# Substitutions in a minibinder against a chemotaxis histidine kinase

The target is the chemotaxis protein histidine kinase from Litoreibacter.

Target sequence: MLNWSRVAELKDDLGAEDFQEVTALFLEEVEEKLAALGDAPPADDLHFLKGSAANLGFEGFRAMCERMEQMPAAPPVAELHALYQQSKTAFLEGLQT

Starting binder sequence: SLEAELRRIDRHIRVAYVMQYLETLPEIRGSGPPFSSEDSQELFRAIMRGADEAVRAVRRALQ

In silico complex, binder last:
Amino acid sequence: MLNWSRVAELKDDLGAEDFQEVTALFLEEVEEKLAALGDAPPADDLHFLKGSAANLGFEGFRAMCERMEQMPAAPPVAELHALYQQSKTAFLEGLQT
Amino acid sequence: SLEAELRRIDRHIRVAYVMQYLETLPEIRGSGPPFSSEDSQELFRAIMRGADEAVRAVRRALQ
């Protein structure tokens, strides 16, 4: 699930060229963090991922990070990885239109 | 390698500056005269010049 209104706001605030640079930076940062996660992600890591997702408009990913941060019976980390890849794919495809 | 670590640190710094800018921007827009998209973009570029300086300082410290 993507928040396309947020994506449009970000693009307006940054401009088209800077928007592409910023999203690339955030995607790289998120992917590095995700690759380093173990089975019990630290709360600080989940908080960072949640903030980055909010800025990118990755609302589904943001919500899952929030659930994992707040709940003992959180989804497995593998589900977080899968949702990220779905979100990234939808994001990049949506920007092409 | 040292170069790979420097690029990683460079990215971390730039991401931090962008997050601070995005967090602060709504308050700036809400507290003064109308703030156009062009004004936002000019401010962003100024913020990222600060990030450039921070990255240069870190690289000097690690020589």

Every structure and every effect on binding described here is computed, not measured.

## 1. R11A, R14E, L25I

The first mutant combines R11A, R14E and L25I in helix 1, and predicted binding is greatly reduced. In the starting design, binder R11 lies against target E28 and E29 and forms salt bridges with E29 and E32. Binder R14 only grazes target L25, while the binder's own L25 rests on target D13.

The mutant cannot be placed reliably. Removing arginines and adding a glutamate near an acidic surface is a plausible cause, though the effects cannot be separated. The starting design remains the incumbent.

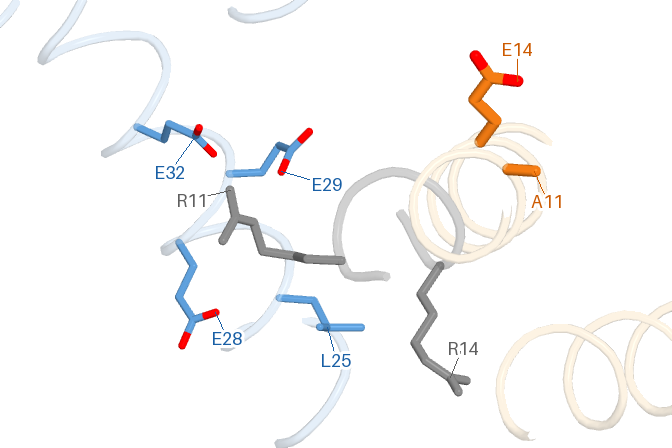
R11A and R14E are superimposed on the earlier pose, with old side chains in gray, new ones in orange, and target L25, E28, E29 and E32 in blue. These views use one predicted model apiece and draw its polar contacts as dashes; some don't hold up in repeat predictions, and the text doesn't count them.

## 2. R14K, L25I, Q41H

With R14K, L25I and Q41H, the design ranks far below the incumbent. Binder Q41, in helix 2, normally hydrogen-bonds to the backbone of target D12 and lies along L14 and G15. The shorter, stiffer histidine may not reproduce that geometry, but there is no dependable complex to inspect. L25I, shared with the previous mutant, is also a suspect.

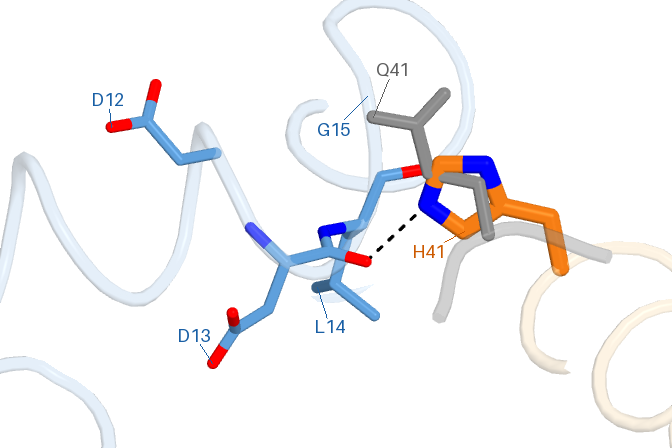
Q41H is shown with target D12, D13, L14 and G15.

## 3. R8T, R11N, L25N

Predicted affinity decreases sharply with R8T, R11N and L25N. In the incumbent, R8 joins R11 in pairing with target E32. Threonine and asparagine have neither the charge nor the reach of arginine, and L25N makes the side chain beside target D13 polar. No convincing binding mode emerges, and any of these substitutions could contribute.

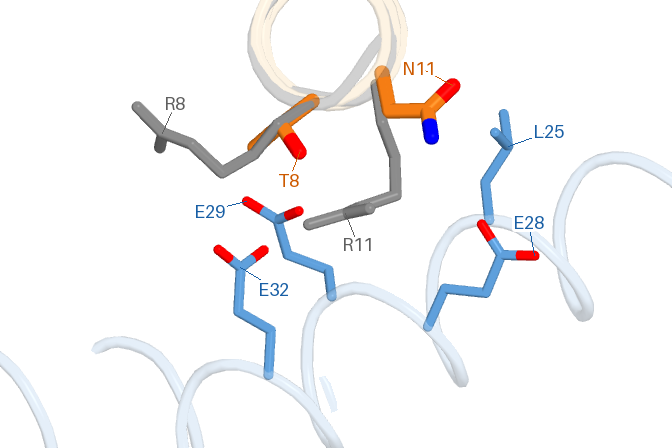
R11N and R8T are overlaid on the earlier pose beside target L25, E28, E29 and E32.

## 4. R11W

R11W alone greatly reduces predicted binding. Again the binder finds no well-defined position, but here a single substitution is responsible. Tryptophan offers ample packing surface yet cannot form salt bridges with target E29 and E32. The likely reading is that this glutamate cluster needs arginine's flexible stem and charged tip.

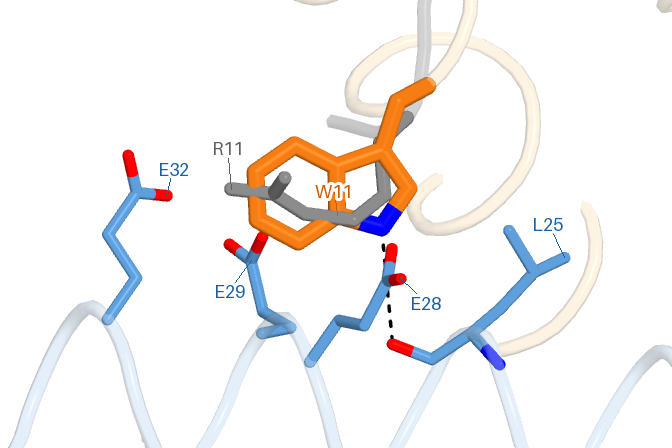
R11W appears with target L25, E28, E29 and E32.

## 5. P26R

P26R improves predicted binding and gives a new incumbent. The proline, late in helix 1, has no persistent contact with the target, whereas the arginine hydrogen-bonds to target N55, despite approaching the like charge of target R6. Elsewhere, binder V15 and M19 now meet target F48, M19 also reaches target S52, and binder Q41 leaves target G15.

The gain may come from the new hydrogen bond, from relieving the helix of a proline, or from both.

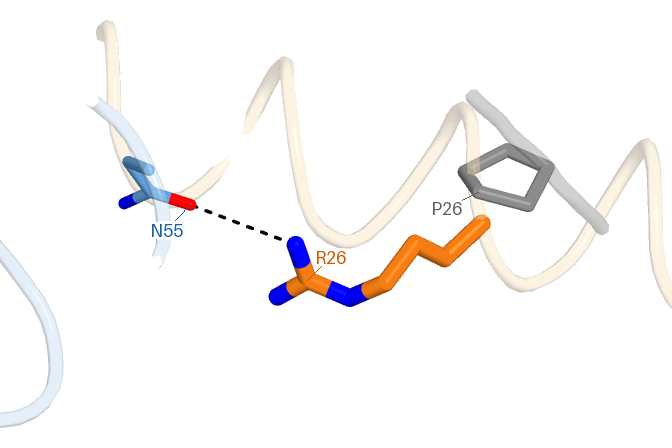
P26R is shown beside target N55.

## 6. R14L, Q41R, F44M

Adding R14L, Q41R and F44M to the P26R design sends it far down the ranking, with no trustworthy docked arrangement. The incumbent's F44 covers target L14, D18 and V22, and its Q41 bonds to the backbone of target D12. A flexible methionine in place of the ring, together with a longer, charged residue at 41, could loosen helix 2, although R14L cannot be excluded.

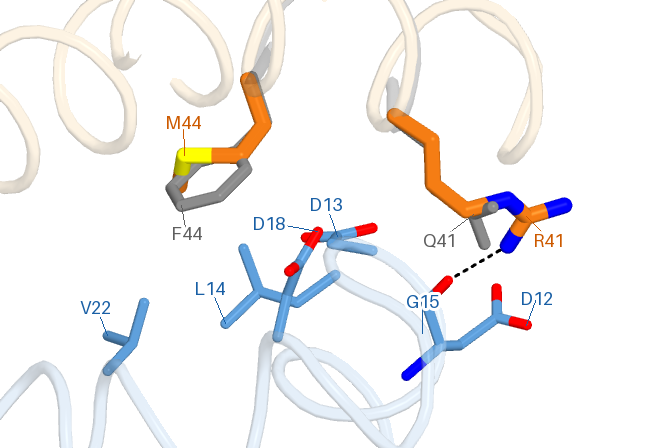
Q41R and F44M are drawn with target D12, D13, L14, G15, D18 and V22.

## 7. R8K, L22I, L25F

R8K, L22I and L25F together cause a large decrease in predicted affinity. Each new side chain keeps its partners: K8 pairs with target E32, I22 touches target L10, F26 and N55, and F25 sits on target D13.

The differences lie nearby. Binder M19 shifts from target F48 and S52 to G51, and binder Y21 loses its hydrogen bond to the backbone of target D13. Altered side-chain shapes may reseat the helix, but the contacts do not readily explain so large a loss.

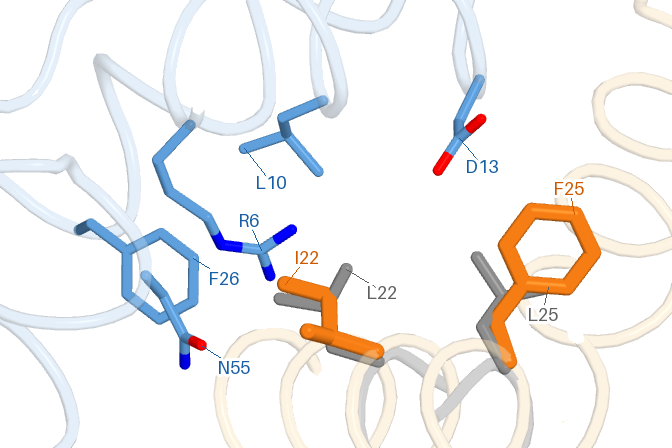
L22I and L25F appear among target R6, L10, D13, F26 and N55.

## 8. H12Y

Predicted binding is reduced by H12Y. The histidine, in helix 1, hydrogen-bonds to target E29, while the tyrosine merely brushes it. The larger ring presumably puts its hydroxyl in an unsuitable place, costing a useful polar contact with the acidic patch.

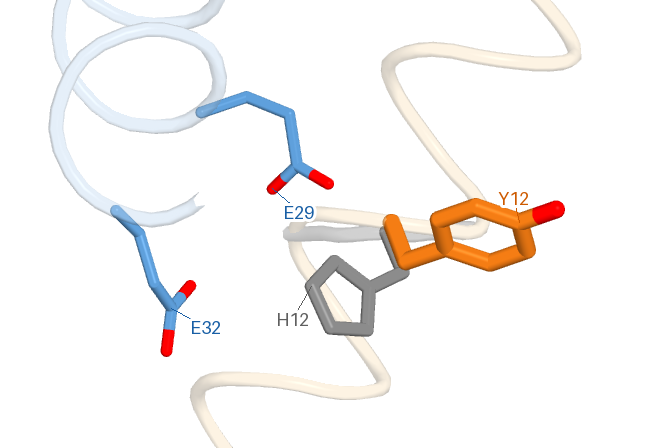
H12Y is shown with target E29 and E32.

## 9. R29K, Q41E

The mutant with R29K and Q41E ranks lower than the incumbent. Binder R29 bridges target E9 and D13, but lysine retains only D13. Binder E41 stays against target L14 and has a main-chain hydrogen bond with target D13, yet the bond to the D12 backbone is gone.

Glutamate lacks glutamine's amide donor and brings negative charge toward the target's aspartates. Either substitution could account for the decline.

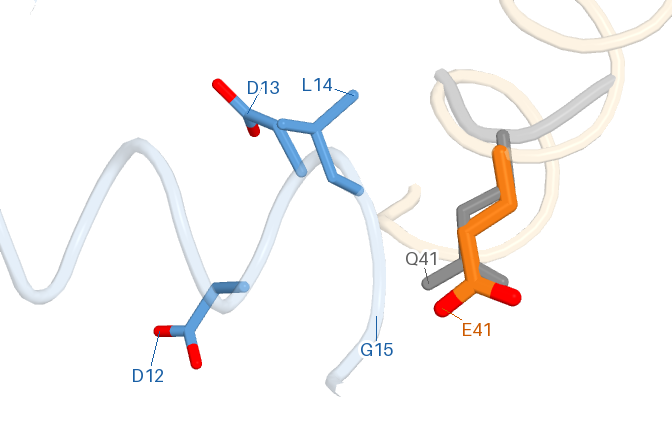
Q41E is drawn alongside target D12, D13, L14 and G15.

## 10. Y21F, S37P

With Y21F and S37P, predicted affinity increases, and both join P26R in the incumbent. Binder F21 keeps the contact with target L14 while giving up tyrosine's hydrogen bond to the D13 backbone, so that bond appears dispensable here. In helix 2, S37 scarcely reaches target D12 and D13, whereas proline settles against D12. Binder M19 loses touch with target S52.

Proline is often comfortable near the start of a helix and may steady this one, but neither substitution is tested alone.

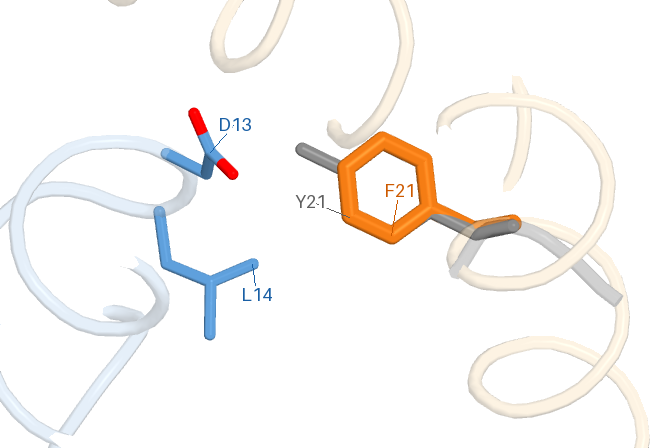
Y21F is shown next to target D13 and L14.

## 11. P37V

P37V leaves predicted binding essentially unchanged. Valine leans on target D12 just as proline does, which suggests that a small nonpolar side chain is enough and the ring is not required. The incumbent keeps P37.

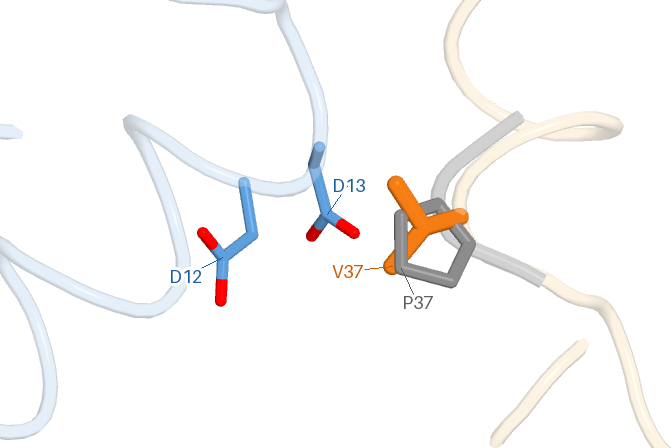
P37V appears with target D12 and D13.

## 12. L6I, R11K

L6I with R11K ranks far lower. Binder position 6 makes no lasting target contact with either side chain. K11 forms salt bridges with target E28 and E32, but loses arginine's bridge to E29 and its packing along target L25, E28 and E29. Binder R8 also lets go of target E32, and binder H12 no longer packs against target E29.

Positive charge alone therefore seems insufficient at 11, although L6I could be disturbing the binder's own fold.

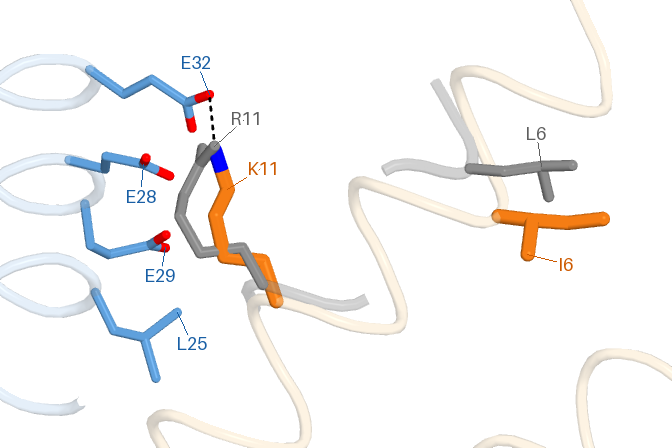
R11K and L6I are shown with target L25, E28, E29 and E32.

## 13. L22F, S40F

Introducing L22F and S40F strongly reduces predicted binding. Both rings add contacts: binder position 22 extends from target N55 to L10 and V22, and position 40 from target D13 to L14. Binder R14, M19 and R29 also pick up target L25, G51 and E9, respectively.

However, binder F21 loses target L14, binder L25 loses target D13, and Q41 loses its bond to the target's D12 backbone. The added bulk may displace established contacts around that stretch.

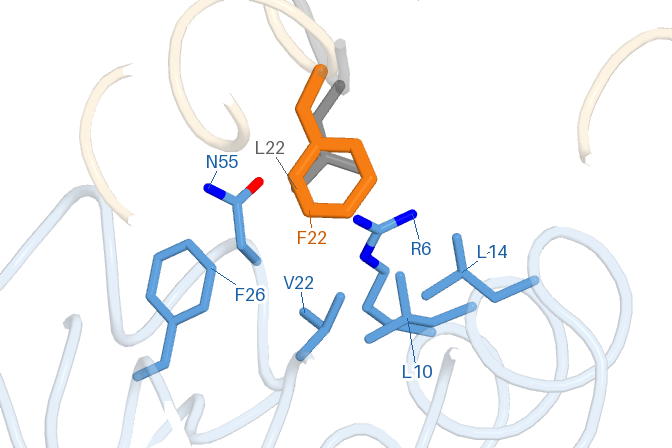
L22F is drawn among target R6, L10, L14, V22, F26 and N55.

## 14. R11A, L25A, R26Y

For R11A, L25A and R26Y, predicted affinity decreases steeply. A11 only skims target L25 and E29, A25 falls short of target D13, and Y26 forfeits the hydrogen bond to target N55. Binder R8 and H12 lose packing against target E32 and E29, respectively, while F21 gains a contact with target D13. The result fits a need for R11, though all the substitutions remove interactions.

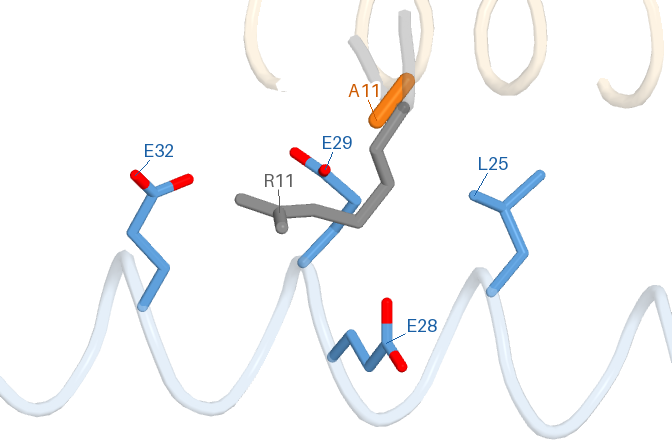
R11A is shown facing target L25, E28, E29 and E32.

## 15. H12R, V15Y, A54V

The combination of H12R, V15Y and A54V ranks about level with the incumbent and is not carried forward. R12 exchanges histidine's contacts with target E29 for a salt bridge to E32. Y15 keeps valine's packing against target L25, E29 and F48, adds F26, and hydrogen-bonds to S52. Binder position 54 has no stable target contact before or after.

A gain at 15 might offset a loss at 12, or all the substitutions might be nearly neutral.

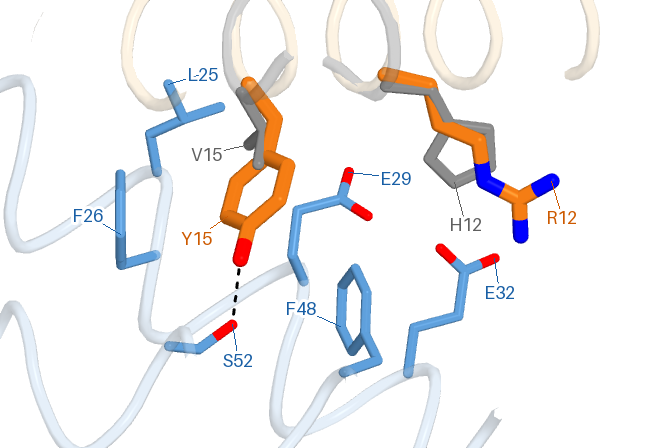
V15Y and H12R appear with target L25, F26, E29, E32, F48 and S52.

## 16. V15Y, L22F, P33V

V15Y, L22F and P33V improve predicted binding, and this mutant becomes the incumbent. Y15 again adds target F26 and a hydrogen bond to S52, and F22 again spans target L10, V22 and N55. Binder position 33, in the loop, stays clear of the target. Binder H12 gains a hydrogen bond to target E32 and R14 settles on target L25, while V18 and M19 give up target F26.

The larger rings plausibly fill the hydrophobic surface better, though no substitution can take sole credit. Since F22 is accommodated here, S40F, alone or paired with it, becomes the likelier problem in mutant 13.

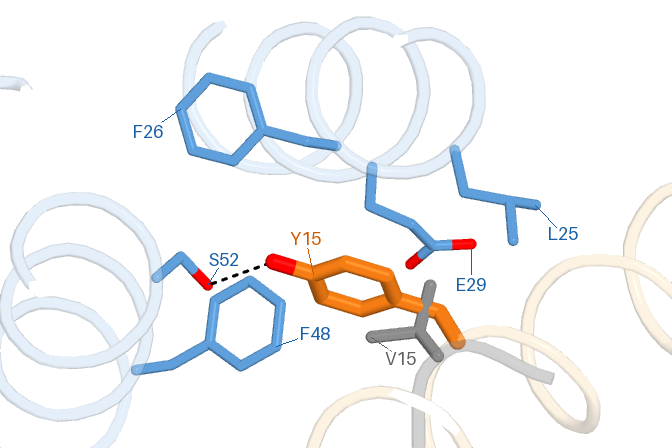
V15Y is shown with target L25, F26, E29, F48 and S52.

## What the target wants from a binder

The best design is mutant 16, which carries V15Y, Y21F, L22F, P26R, P33V and S37P. It ranks far higher than the start, and its interface is predicted with confidence.

Final binder sequence: SLEAELRRIDRHIRYAYVMQFFETLREIRGSGVPFSPEDSQELFRAIMRGADEAVRAVRRALQ

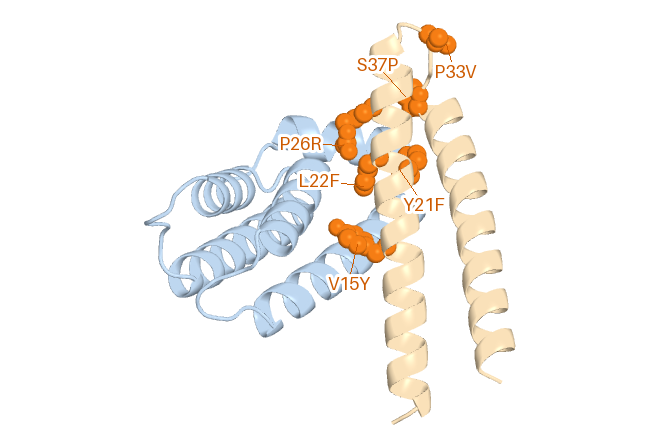
The final complex shows the target in pale blue and the binder in pale orange, with side chains that differ from the start as orange spheres.

At the target's acidic patch of E28, E29 and E32, the predictions favor arginine at binder position 11, supported by R8 and a hydrogen-bonding H12. Every mutant that replaces R11 ranks far lower, even the one with lysine.

Across the target's hydrophobic surface, they favor aromatic side chains: Y15 against target F26 and F48 with a hydrogen bond to S52, F22 against target L10 and V22, and F21 and F44 against target L14. This evidence comes from combined substitutions.

Around target D12 and D13, the preferred binder has L25, a salt-bridging R29, proline or valine at 37, a small S40 and a Q41 that bonds to the target backbone. Nearby, arginine at 26 reaches target N55 and is favored over proline.

The predictions argue against replacing R11 or putting tyrosine at 12 and, more tentatively, against acidic residues at 14 or 41, replacing binder L25, or adding bulk at 40 that disrupts neighboring contacts.